Binder changes on a cupin type-2 domain protein, round by round

The target is the cupin type-2 domain-containing protein from Gibberella fujikuroi, possibly one domain of it, and the binder is a nanobody; residues are numbered sequentially along each chain.

Target: MSQTTSVPEILSSFIEKWSPRLIASVNDHHVKVAKIDGSFIWHAHPDSEELFYLLSGKLTIEIQDKEPVVMKEGDMYVVPKGVTHKPVAENAVIMMVEKEGTVNTGDQTDSERTKQVKDVIRGNA
Starting binder: QVQLQESGGGSVQAGGSLKLSCAASGRTSSIIVMGWFRQAPGQDREFVATISRNGKTFYADSVKGRFTISRDNAKNTGYLQMNSLKPEDTAVYYCAAESLEAGHPFSFTDYWGQGTQVTVSS

Computed backbone of the complex, before any changes:
Amino acid sequence: MSQTTSVPEILSSFIEKWSPRLIASVNDHHVKVAKIDGSFIWHAHPDSEELFYLLSGKLTIEIQDKEPVVMKEGDMYVVPKGVTHKPVAENAVIMMVEKEGTVNTGDQTDSERTKQVKDVIRGNA
Amino acid sequence: QVQLQESGGGSVQAGGSLKLSCAASGRTSSIIVMGWFRQAPGQDREFVATISRNGKTFYADSVKGRFTISRDNAKNTGYLQMNSLKPEDTAVYYCAAESLEAGHPFSFTDYWGQGTQVTVSS
């Protein structure tokens, strides 16, 4: 009955940067993968945490008024609720875990960087 | 390691059709996905379509039903058939390809063509 999800196969289906794909749901949390390069925008998620897991490349998470979090391949980091941060990537592939309904630009209303999540599980990637 | 060359751009009237080609050369056996992006003046580059090595396709909502992506793996060439063209399709169209680094399941390298202009007049 159960089938495994191949993250490499999903990643082989798109080129877009900063365009997360929903690959699994665990309770009310979504597991997503994304290809990222360059700087995102400063943002925060007031009511939720955000887990980053670095599969390849380089990722630095700049934190408002604190030292940045420099991640290596295989590192995991959880951004706490309400913490203003900016991901800065060099040809990176990440996995993310966050509460369903989380918007990639968080508290930044009307951002042109806001992306709808493409749901690979349900066939709309 | 991979070079991409677009062709087939040009000017057409609204409702017309164009077919873009993207010839890949170099280390083409490493290419896992090919795609098309477009950029209008003053706008960010926008996803149009992708096709995987095994033929699976995805389209931006704005082009579904009008555009068809295909590839000929033997010729290392991708195609974008654009039908029912609208003035808002006017843009420079870029071919893109992504290769997977041998021995690493998540290390990708992107390649881009130089772009071909598509102009759709009303």
């Amino acid at each position: 009955m159960s089938q495994t999800t191949s993250v490499p196969e999903i990643l082989s289906s798109f080129i877009e940067k900063w365009s997360p794909r929903l690959i699994a749901s665990v309770n009310d949390h979504h597991v997503k993968v994304a290809k990222i390069d360059g700087s995102f925008i400063w943002h925060a998620h007031p009511d939720s945490e955000e887990l980053f897991y670095l599969l390849s490349g380089k990722l630095t998470i700049e934190i408002q008024d604190k030292e940045p979090v420099v991640m290596k391949e295989g590192d995991m980091y959880v951004v706490p609720k309400g913490v203003t941060h900016k991901p800065v990537a060099e040809n990176a592939v990440i996995m993310m875990v966050e509460k369903e309904g989380t918007v990639n630009t968080g508290d930044q209303t009307d951002s042109e960087r806001t992306k709808q999540v493409k749901d690979v599980i349900r066939g709309n990637a | 390691q991979v070079q991409l060359q677009e062709s087939g751009g040009g000017s057409v009237q609204a409702g017309g059709s164009l077919k873009l080609s993207c010839a890949a050369s170099g280390r083409t056996s490493s290419i896992i996905v090919m795609g098309w992006f477009r950029q209008a003046p003053g706008q960010d580059r926008e996803f149009v379509a992708t096709i995987s090595r095994n033929g699976k396709t995805f389209y931006a909502d704005s082009v579904k039903g009008r555009f068809t992506i295909s590839r000929d793996n033997a010729k290392n060439t991708g195609y974008l058939q654009m039908n029912s063209l609208k003035p808002e399709d006017t843009a420079v169209y870029y071919c893109a390809a992504e290769s997977l680094e041998a021995g690493h399941p998540f290390s990708f390298t992107d390649y881009w063509g130089q772009g071909t202009q598509v102009t759709v007049s009303s």

Both the structures and the effects described here are computed by a structure prediction model, not measured, and real binding may differ.

1. Problem: The starting design is the first incumbent. In its third loop (CDR3), what happens if p.Phe106Ala and p.Phe108Tyr are made together? Solution: The pair is expected to reduce affinity greatly, so the incumbent stays. Binder Phe106 packs against the target's Val7, Pro8, Leu11 and Leu55, while Phe108 packs on Leu11, Lys35 and Val93. With both changed, the model settles on no reliable binding arrangement. Alanine probably fills too little of the greasy pocket, though the share of each change is unknown.

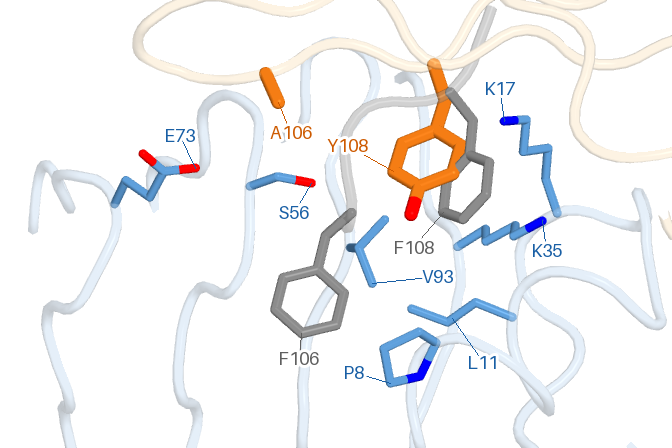
Close-up of p.Phe106Ala and p.Phe108Tyr near the target's Pro8, Leu11 and Val93, with old side chains gray, new ones orange and target residues blue. Only one of the repeated predictions is pictured each time, with dashes for its possible hydrogen bonds; the text counts only contacts that most of the models share.

2. Problem: Consider p.Thr50Gly in CDR2 with p.Ala96Gly and p.His104Ile in CDR3. Can the interface do without these side chains? Solution: This round is predicted to bind much worse, and the incumbent is kept. Thr50's side chain hydrogen-bonds to the backbone of the target's Ser13, and His104 hydrogen-bonds to the target's Glu73. Neither glycine nor isoleucine has a side chain able to replace those bonds, which may be why the predicted complex loses its definition. Ala96 only grazes the target's Ile15.

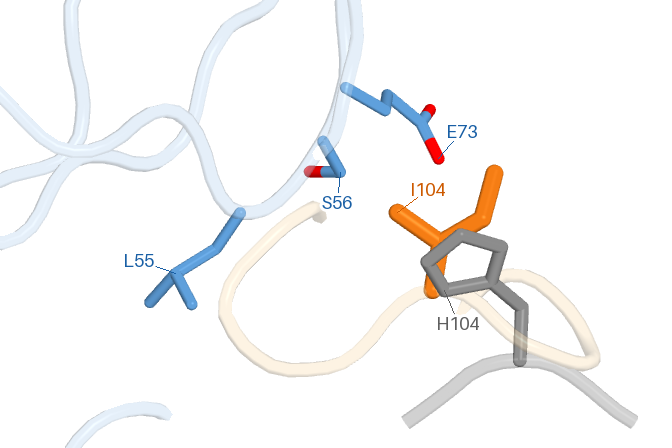
Close-up of p.His104Ile, laid onto the earlier pose, near the target's Leu55, Ser56 and Glu73.

3. Problem: Two CDR3 changes come next, p.Glu98Asp and p.Ser107Ile. Is an acid one carbon shorter still long enough? Solution: The combination is expected to cut affinity sharply; the incumbent holds. Glu98 forms salt bridges with the target's Lys17 and Lys35, whereas Ser107 makes only slight contact with the target's Ser56. Aspartate keeps the charge but has less reach, a plausible weakness. Since the variant gives no dependable pose, the role of isoleucine cannot be separated.

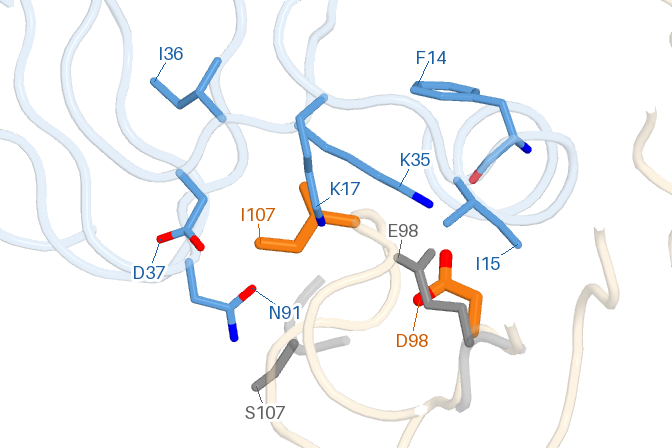
Close-up of p.Glu98Asp and p.Ser107Ile, laid onto the earlier pose, near the target's Lys17, Lys35 and Asn91.

4. Problem: Now p.Val33Ile in CDR1 joins p.Pro105Gly and p.Ser107Glu in CDR3. What do a larger aliphatic, a freer loop and a new negative charge do together? Solution: They are predicted to bind far worse, leaving the incumbent in place. Val33 packs on the target's Ser12 and Ile15; Pro105 and Ser107 make only light contact, with Pro8 and Ser56. The new glutamate may be unwelcome in a loop that already reaches the target's acidic Glu73. The model cannot place this variant securely, so the blame stays shared.

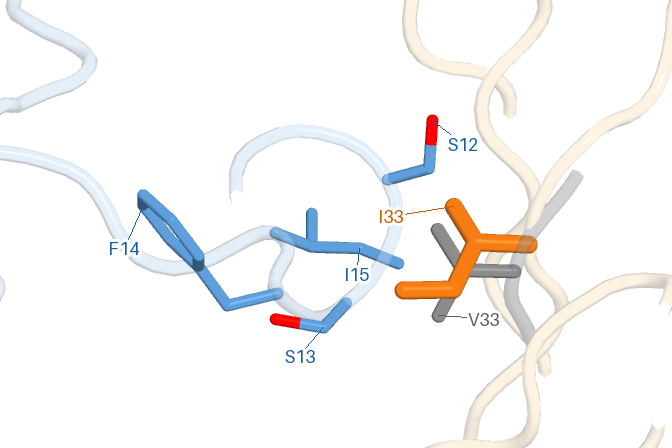
Close-up of p.Val33Ile near the target's Ser12, Ser13, Phe14 and Ile15.

5. Problem: In CDR2, p.Thr50Tyr adds bulk while p.Phe58Asp swaps an aromatic ring for a charge. Does the trade pay? Solution: It is expected to reduce affinity by a large margin, and the incumbent remains. Thr50 is bonded to the backbone of the target's Ser13 and packs on Ile15; Phe58 also packs on Ser13. Tyrosine is much larger than threonine and may not fit that close contact. No trustworthy pose emerges, so this round does not judge Asp58 by itself.

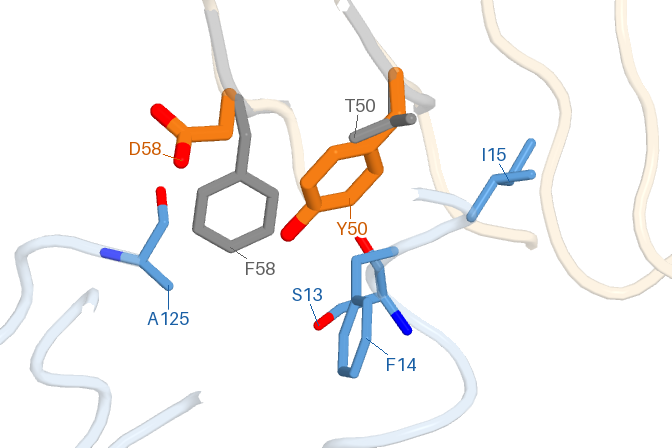
Close-up of p.Thr50Tyr and p.Phe58Asp, laid onto the earlier pose, near the target's Ser13, Phe14, Ile15 and Ala125.

6. Problem: What if p.Val33Trp puts a big ring system in CDR1 while p.Ser52Asn enlarges a small polar residue in CDR2? Solution: The model expects a severe loss of affinity, so nothing is carried forward. Val33 sits against the target's Ser12 and Ile15, and Ser52 lightly meets Ser12. Tryptophan is probably too large for a place that valine fills, but the absence of a clear binding mode leaves the two changes entangled.

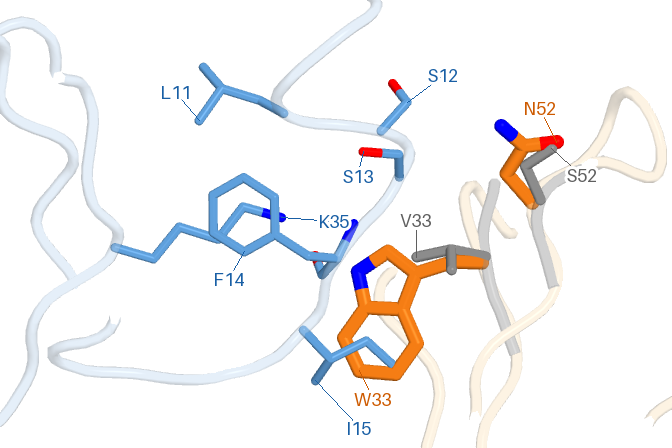
Close-up of p.Val33Trp and p.Ser52Asn, laid onto the earlier pose, near the target's Ser12, Ser13 and Ile15.

7. Problem: Three CDR3 changes arrive at once: p.Ala97Pro, p.Phe108Tyr and p.Asp110Glu. Can the loop absorb them? Solution: Apparently not; the design is predicted to bind much worse, and the incumbent survives. Phe108 packs on the target's Leu11, Lys35 and Val93, Asp110 forms a salt bridge with Lys17, and Ala97 just brushes Ile15. Proline restricts the backbone, which may disturb the whole loop. The interface is no longer predicted with any certainty, and no single change can be held responsible.

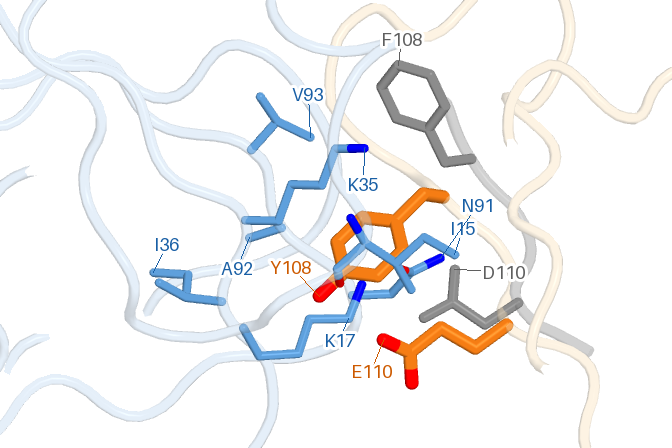
Close-up of p.Phe108Tyr and p.Asp110Glu, laid onto the earlier pose, near the target's Lys17, Lys35 and Val93.

8. Problem: Binder Gly35 in CDR1 and Ala96 in CDR3 are both tiny. Would p.Gly35Phe and p.Ala96Phe gain contact by filling space? Solution: The expected result is a large drop in affinity, and the incumbent stands. Both original residues lie lightly against the target's Ile15. Two phenylalanines bring far more volume to this tight spot, so crowding is the likely trouble. The variant has no well-defined predicted interface from which new contacts could be read.

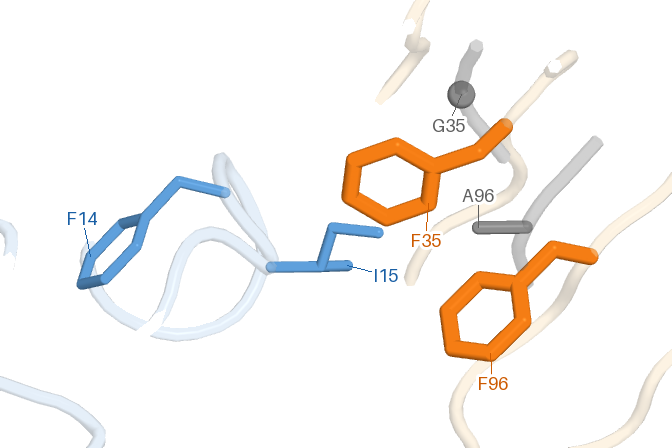
Close-up of p.Gly35Phe and p.Ala96Phe near the target's Phe14 and Ile15.

9. Problem: Return to CDR3 with p.His104Tyr, p.Phe106Pro and p.Phe108Val. How much depends on the aromatic pair? Solution: The set is predicted to bind drastically worse; the incumbent is unchanged. Both phenylalanines lose their rings, and with them the broad surfaces that cover the target's Pro8, Leu11, Leu55 and Val93. That loss is a reasonable explanation, although His104, bonded to the target's Glu73, changes too. Again the model commits to no binding position.

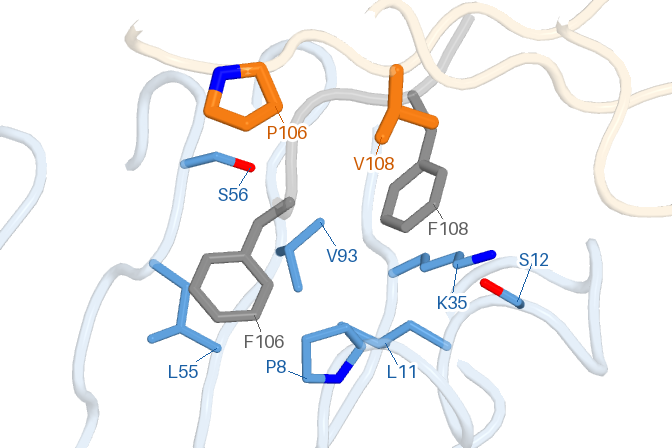
Close-up of p.Phe106Pro and p.Phe108Val, laid onto the earlier pose, near the target's Leu11, Leu55 and Val93.

10. Problem: Suppose p.Gly35Ile in CDR1 is paired with p.Phe58Ile in CDR2. Is a branched aliphatic acceptable at both places? Solution: Affinity is expected to fall heavily, and the incumbent is retained. Gly35 lies beside the target's Ile15 with almost no contact, while Phe58 packs on Ser13. Isoleucine adds bulk where glycine has no side chain at all, so a clash is plausible. With the complex left uncertain, the effect of Ile58 stays open.

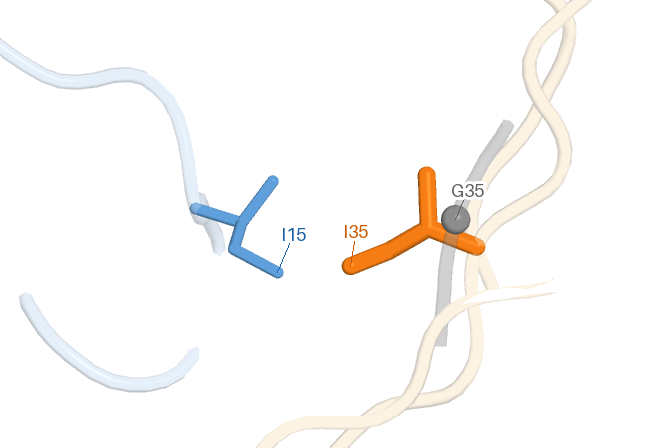
Close-up of p.Gly35Ile near the target's Ile15.

11. Problem: Three CDR3 changes are combined: p.Glu98Gln, p.Phe106Tyr and p.Ser107Arg. What follows when one charge goes and another appears? Solution: This design is expected to enhance affinity and becomes the incumbent. Gln98 gives up the salt bridges but hydrogen-bonds to the target's Lys35 and packs on Ile15 and Lys35. Tyr106 keeps Pro8, Leu11 and Leu55, losing only Val7, and its backbone still bonds to Ser56. Arg107 gains a salt bridge with the target's Glu73, an opposite-charge match that probably helps, though no change is tested alone.

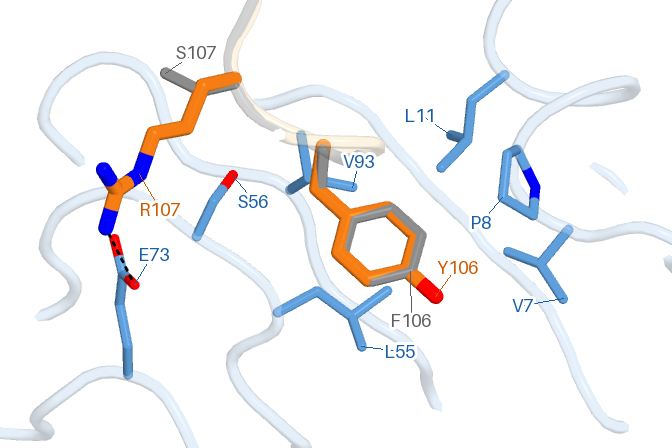
Close-up of p.Phe106Tyr and p.Ser107Arg near the target's Pro8, Leu11, Leu55 and Glu73.

12. Problem: Starting from that new incumbent, take p.Thr50Ile in CDR2 and p.Arg107Phe in CDR3. Can greasy contact replace polar contact? Solution: The prediction is much worse binding, so the round 11 design stays. Ile50 packs on the target's Ser13 and Ile15 but lacks Thr50's hydrogen bond to the backbone of Ser13. Phe107 only skims Ser56 and Asn91, where Arg107 had paired with Glu73. Losing that charge pair may contribute, even as Gln98 and His104 each gain a hydrogen bond.

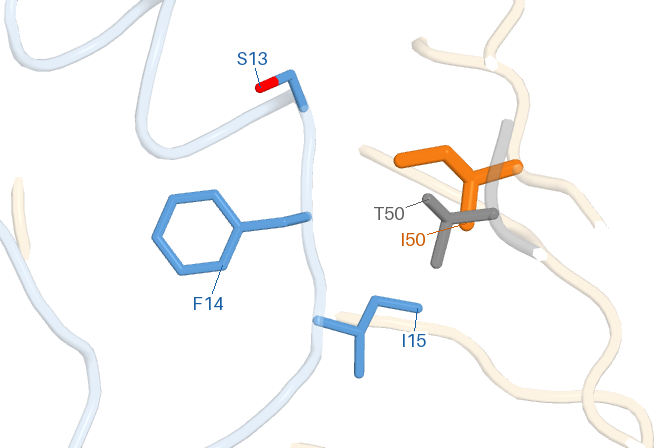
Close-up of p.Thr50Ile near the target's Ser13, Phe14 and Ile15.

13. Problem: On the same incumbent, p.Phe108Pro and p.Asp110Ile alter the far part of CDR3. Does the loop keep its hold? Solution: It is expected to lose most of it, with strongly reduced affinity; the incumbent continues. Phe108 packs on the target's Leu11, Lys35 and Val93, and its backbone bonds to Asn91. Asp110 pairs with Lys17. Proline lacks both the aromatic ring and the usual backbone NH, a likely handicap, but the unsettled prediction cannot divide the damage between the two.

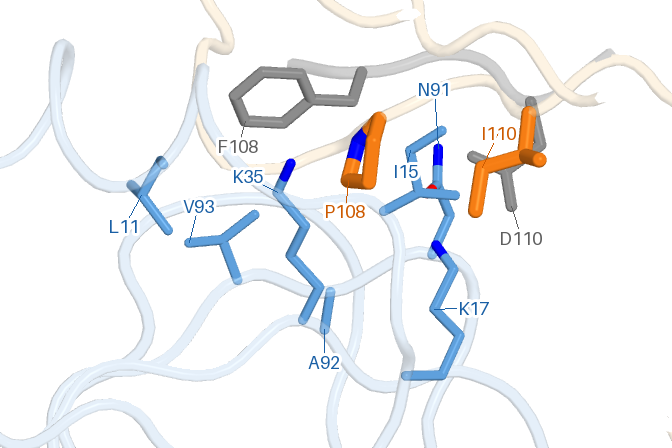
Close-up of p.Phe108Pro and p.Asp110Ile, laid onto the earlier pose, near the target's Leu11, Lys17, Lys35 and Val93.

14. Problem: Try p.Thr50Ile again, this time with p.Met34Val in CDR1. Does a different partner rescue it? Solution: No; the pair is predicted to bind far worse, and the incumbent keeps its place. Ile50 packs on the target's Phe14 and Ile15, but the hydrogen bond to Ser13 is gone. Ala96 also loses its packing on Ile15, as in round 12. Isoleucine's shape and lack of polarity may suit this site poorly. Met34 had touched Ile15 only slightly, and Val34 has no lasting contact.

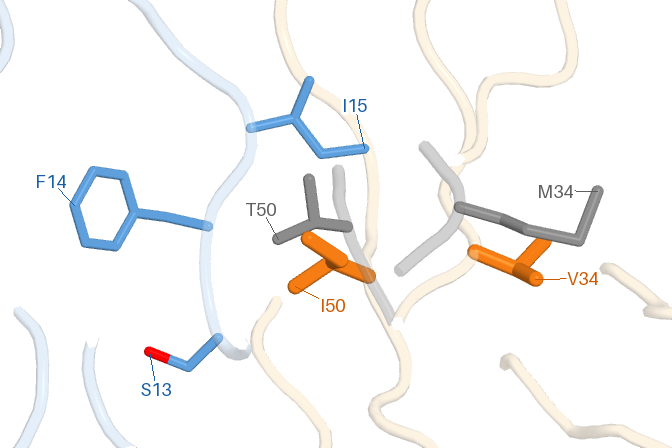
Close-up of p.Thr50Ile and p.Met34Val near the target's Ser13, Phe14 and Ile15.

15. Problem: p.Phe58Asp returns in CDR2, now with p.Ile32Val in CDR1. Does the acid behave differently here? Solution: This version is expected to improve affinity, and it becomes the incumbent. Phe58 had packed on the target's Ser13 and Ala125; Asp58 instead forms salt bridges with Arg21 and Lys118. Opposite charges offer a likely reason for the gain. Val32 still packs on Ser12, so its own effect is unclear. Thr50 loses its hydrogen bond to Ser13, yet the design improves, so that bond is not indispensable.

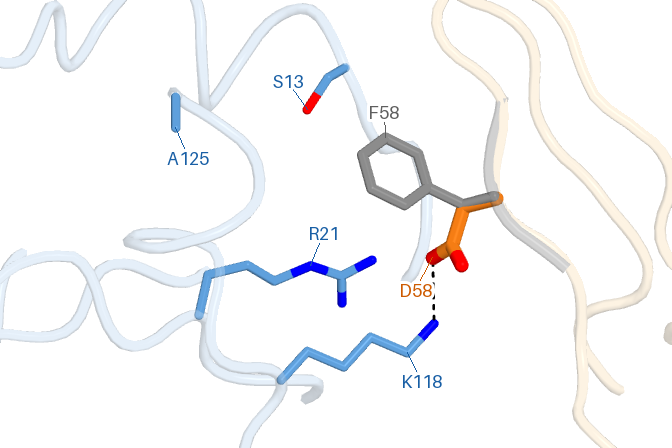
Close-up of p.Phe58Asp near the target's Ser13, Arg21, Lys118 and Ala125.

16. Problem: From the round 15 design, p.Ser52Thr in CDR2 is joined by p.Asp110Thr in CDR3. Is the salt bridge at position 110 essential? Solution: Predicted affinity is essentially unchanged, and the incumbent is kept. Thr52 packs on the target's Ser13 just as Ser52 did. Thr110 gives up the salt bridge with Lys17 for faint contact with Ile15 and Lys17, while Gln98 gains a hydrogen bond to the backbone of Ile15. That gain may offset the lost charge pair, but the contacts do not prove it.

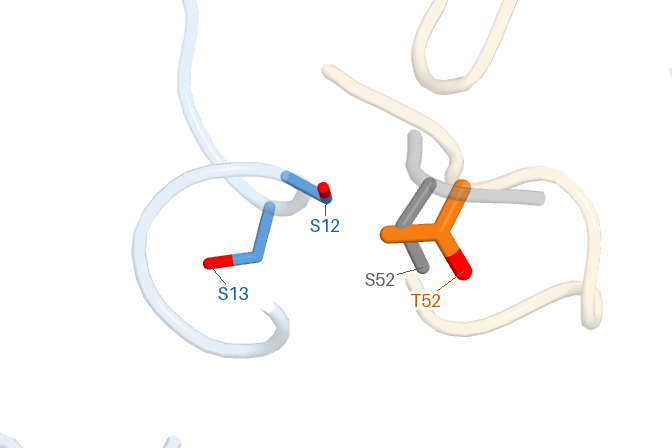
Close-up of p.Ser52Thr near the target's Ser12 and Ser13.

The round 15 design is therefore the overall best, and is predicted to bind far better than the start. It carries p.Ile32Val, p.Phe58Asp, p.Glu98Gln, p.Phe106Tyr and p.Ser107Arg.

Final binder: QVQLQESGGGSVQAGGSLKLSCAASGRTSSIVVMGWFRQAPGQDREFVATISRNGKTDYADSVKGRFTISRDNAKNTGYLQMNSLKPEDTAVYYCAAQSLEAGHPYRFTDYWGQGTQVTVSS

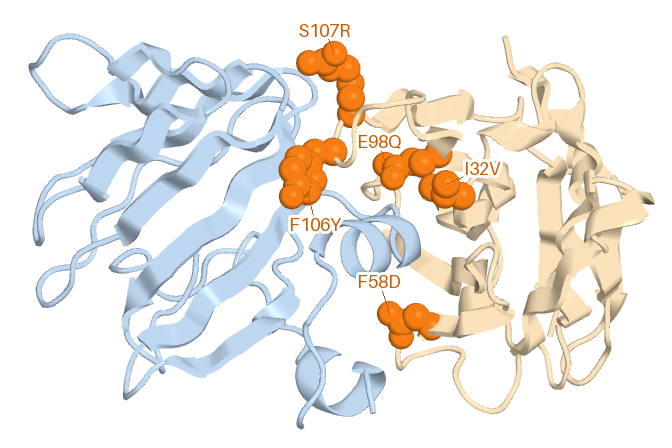
The whole final complex, with the target pale blue, the binder pale orange and the side chains that differ from the start shown as orange spheres.

What does this target want from a binder? The predictions favor an aromatic anchor in CDR3. Position 106 works as phenylalanine or tyrosine against the target's Pro8, Leu11 and Leu55, and position 108 is best left as phenylalanine against Leu11, Lys35 and Val93. Every round that alters Phe108 fares far worse, though always with other changes present.

Around that anchor, they favor matching charge and polarity. Arg107 suits the target's Glu73, Asp58 suits Arg21 and Lys118, and Gln98 suits Lys35. These gains come from combined changes, and Asp58 also appears in a losing round beside Tyr50, so context matters. Asp110 can pair with Lys17, but threonine there, together with Thr52, costs nothing overall.

Near the target's Ser12 to Ile15, the predictions favor small or modest side chains: Val33, Gly35, Thr50 and Ala96. Larger replacements at these positions appear only in losing rounds, as does glycine at 50 and 96. It is wise to avoid extra bulk here, proline at 97, 106 or 108, and an acid at 107, while remembering that none of these was tested alone.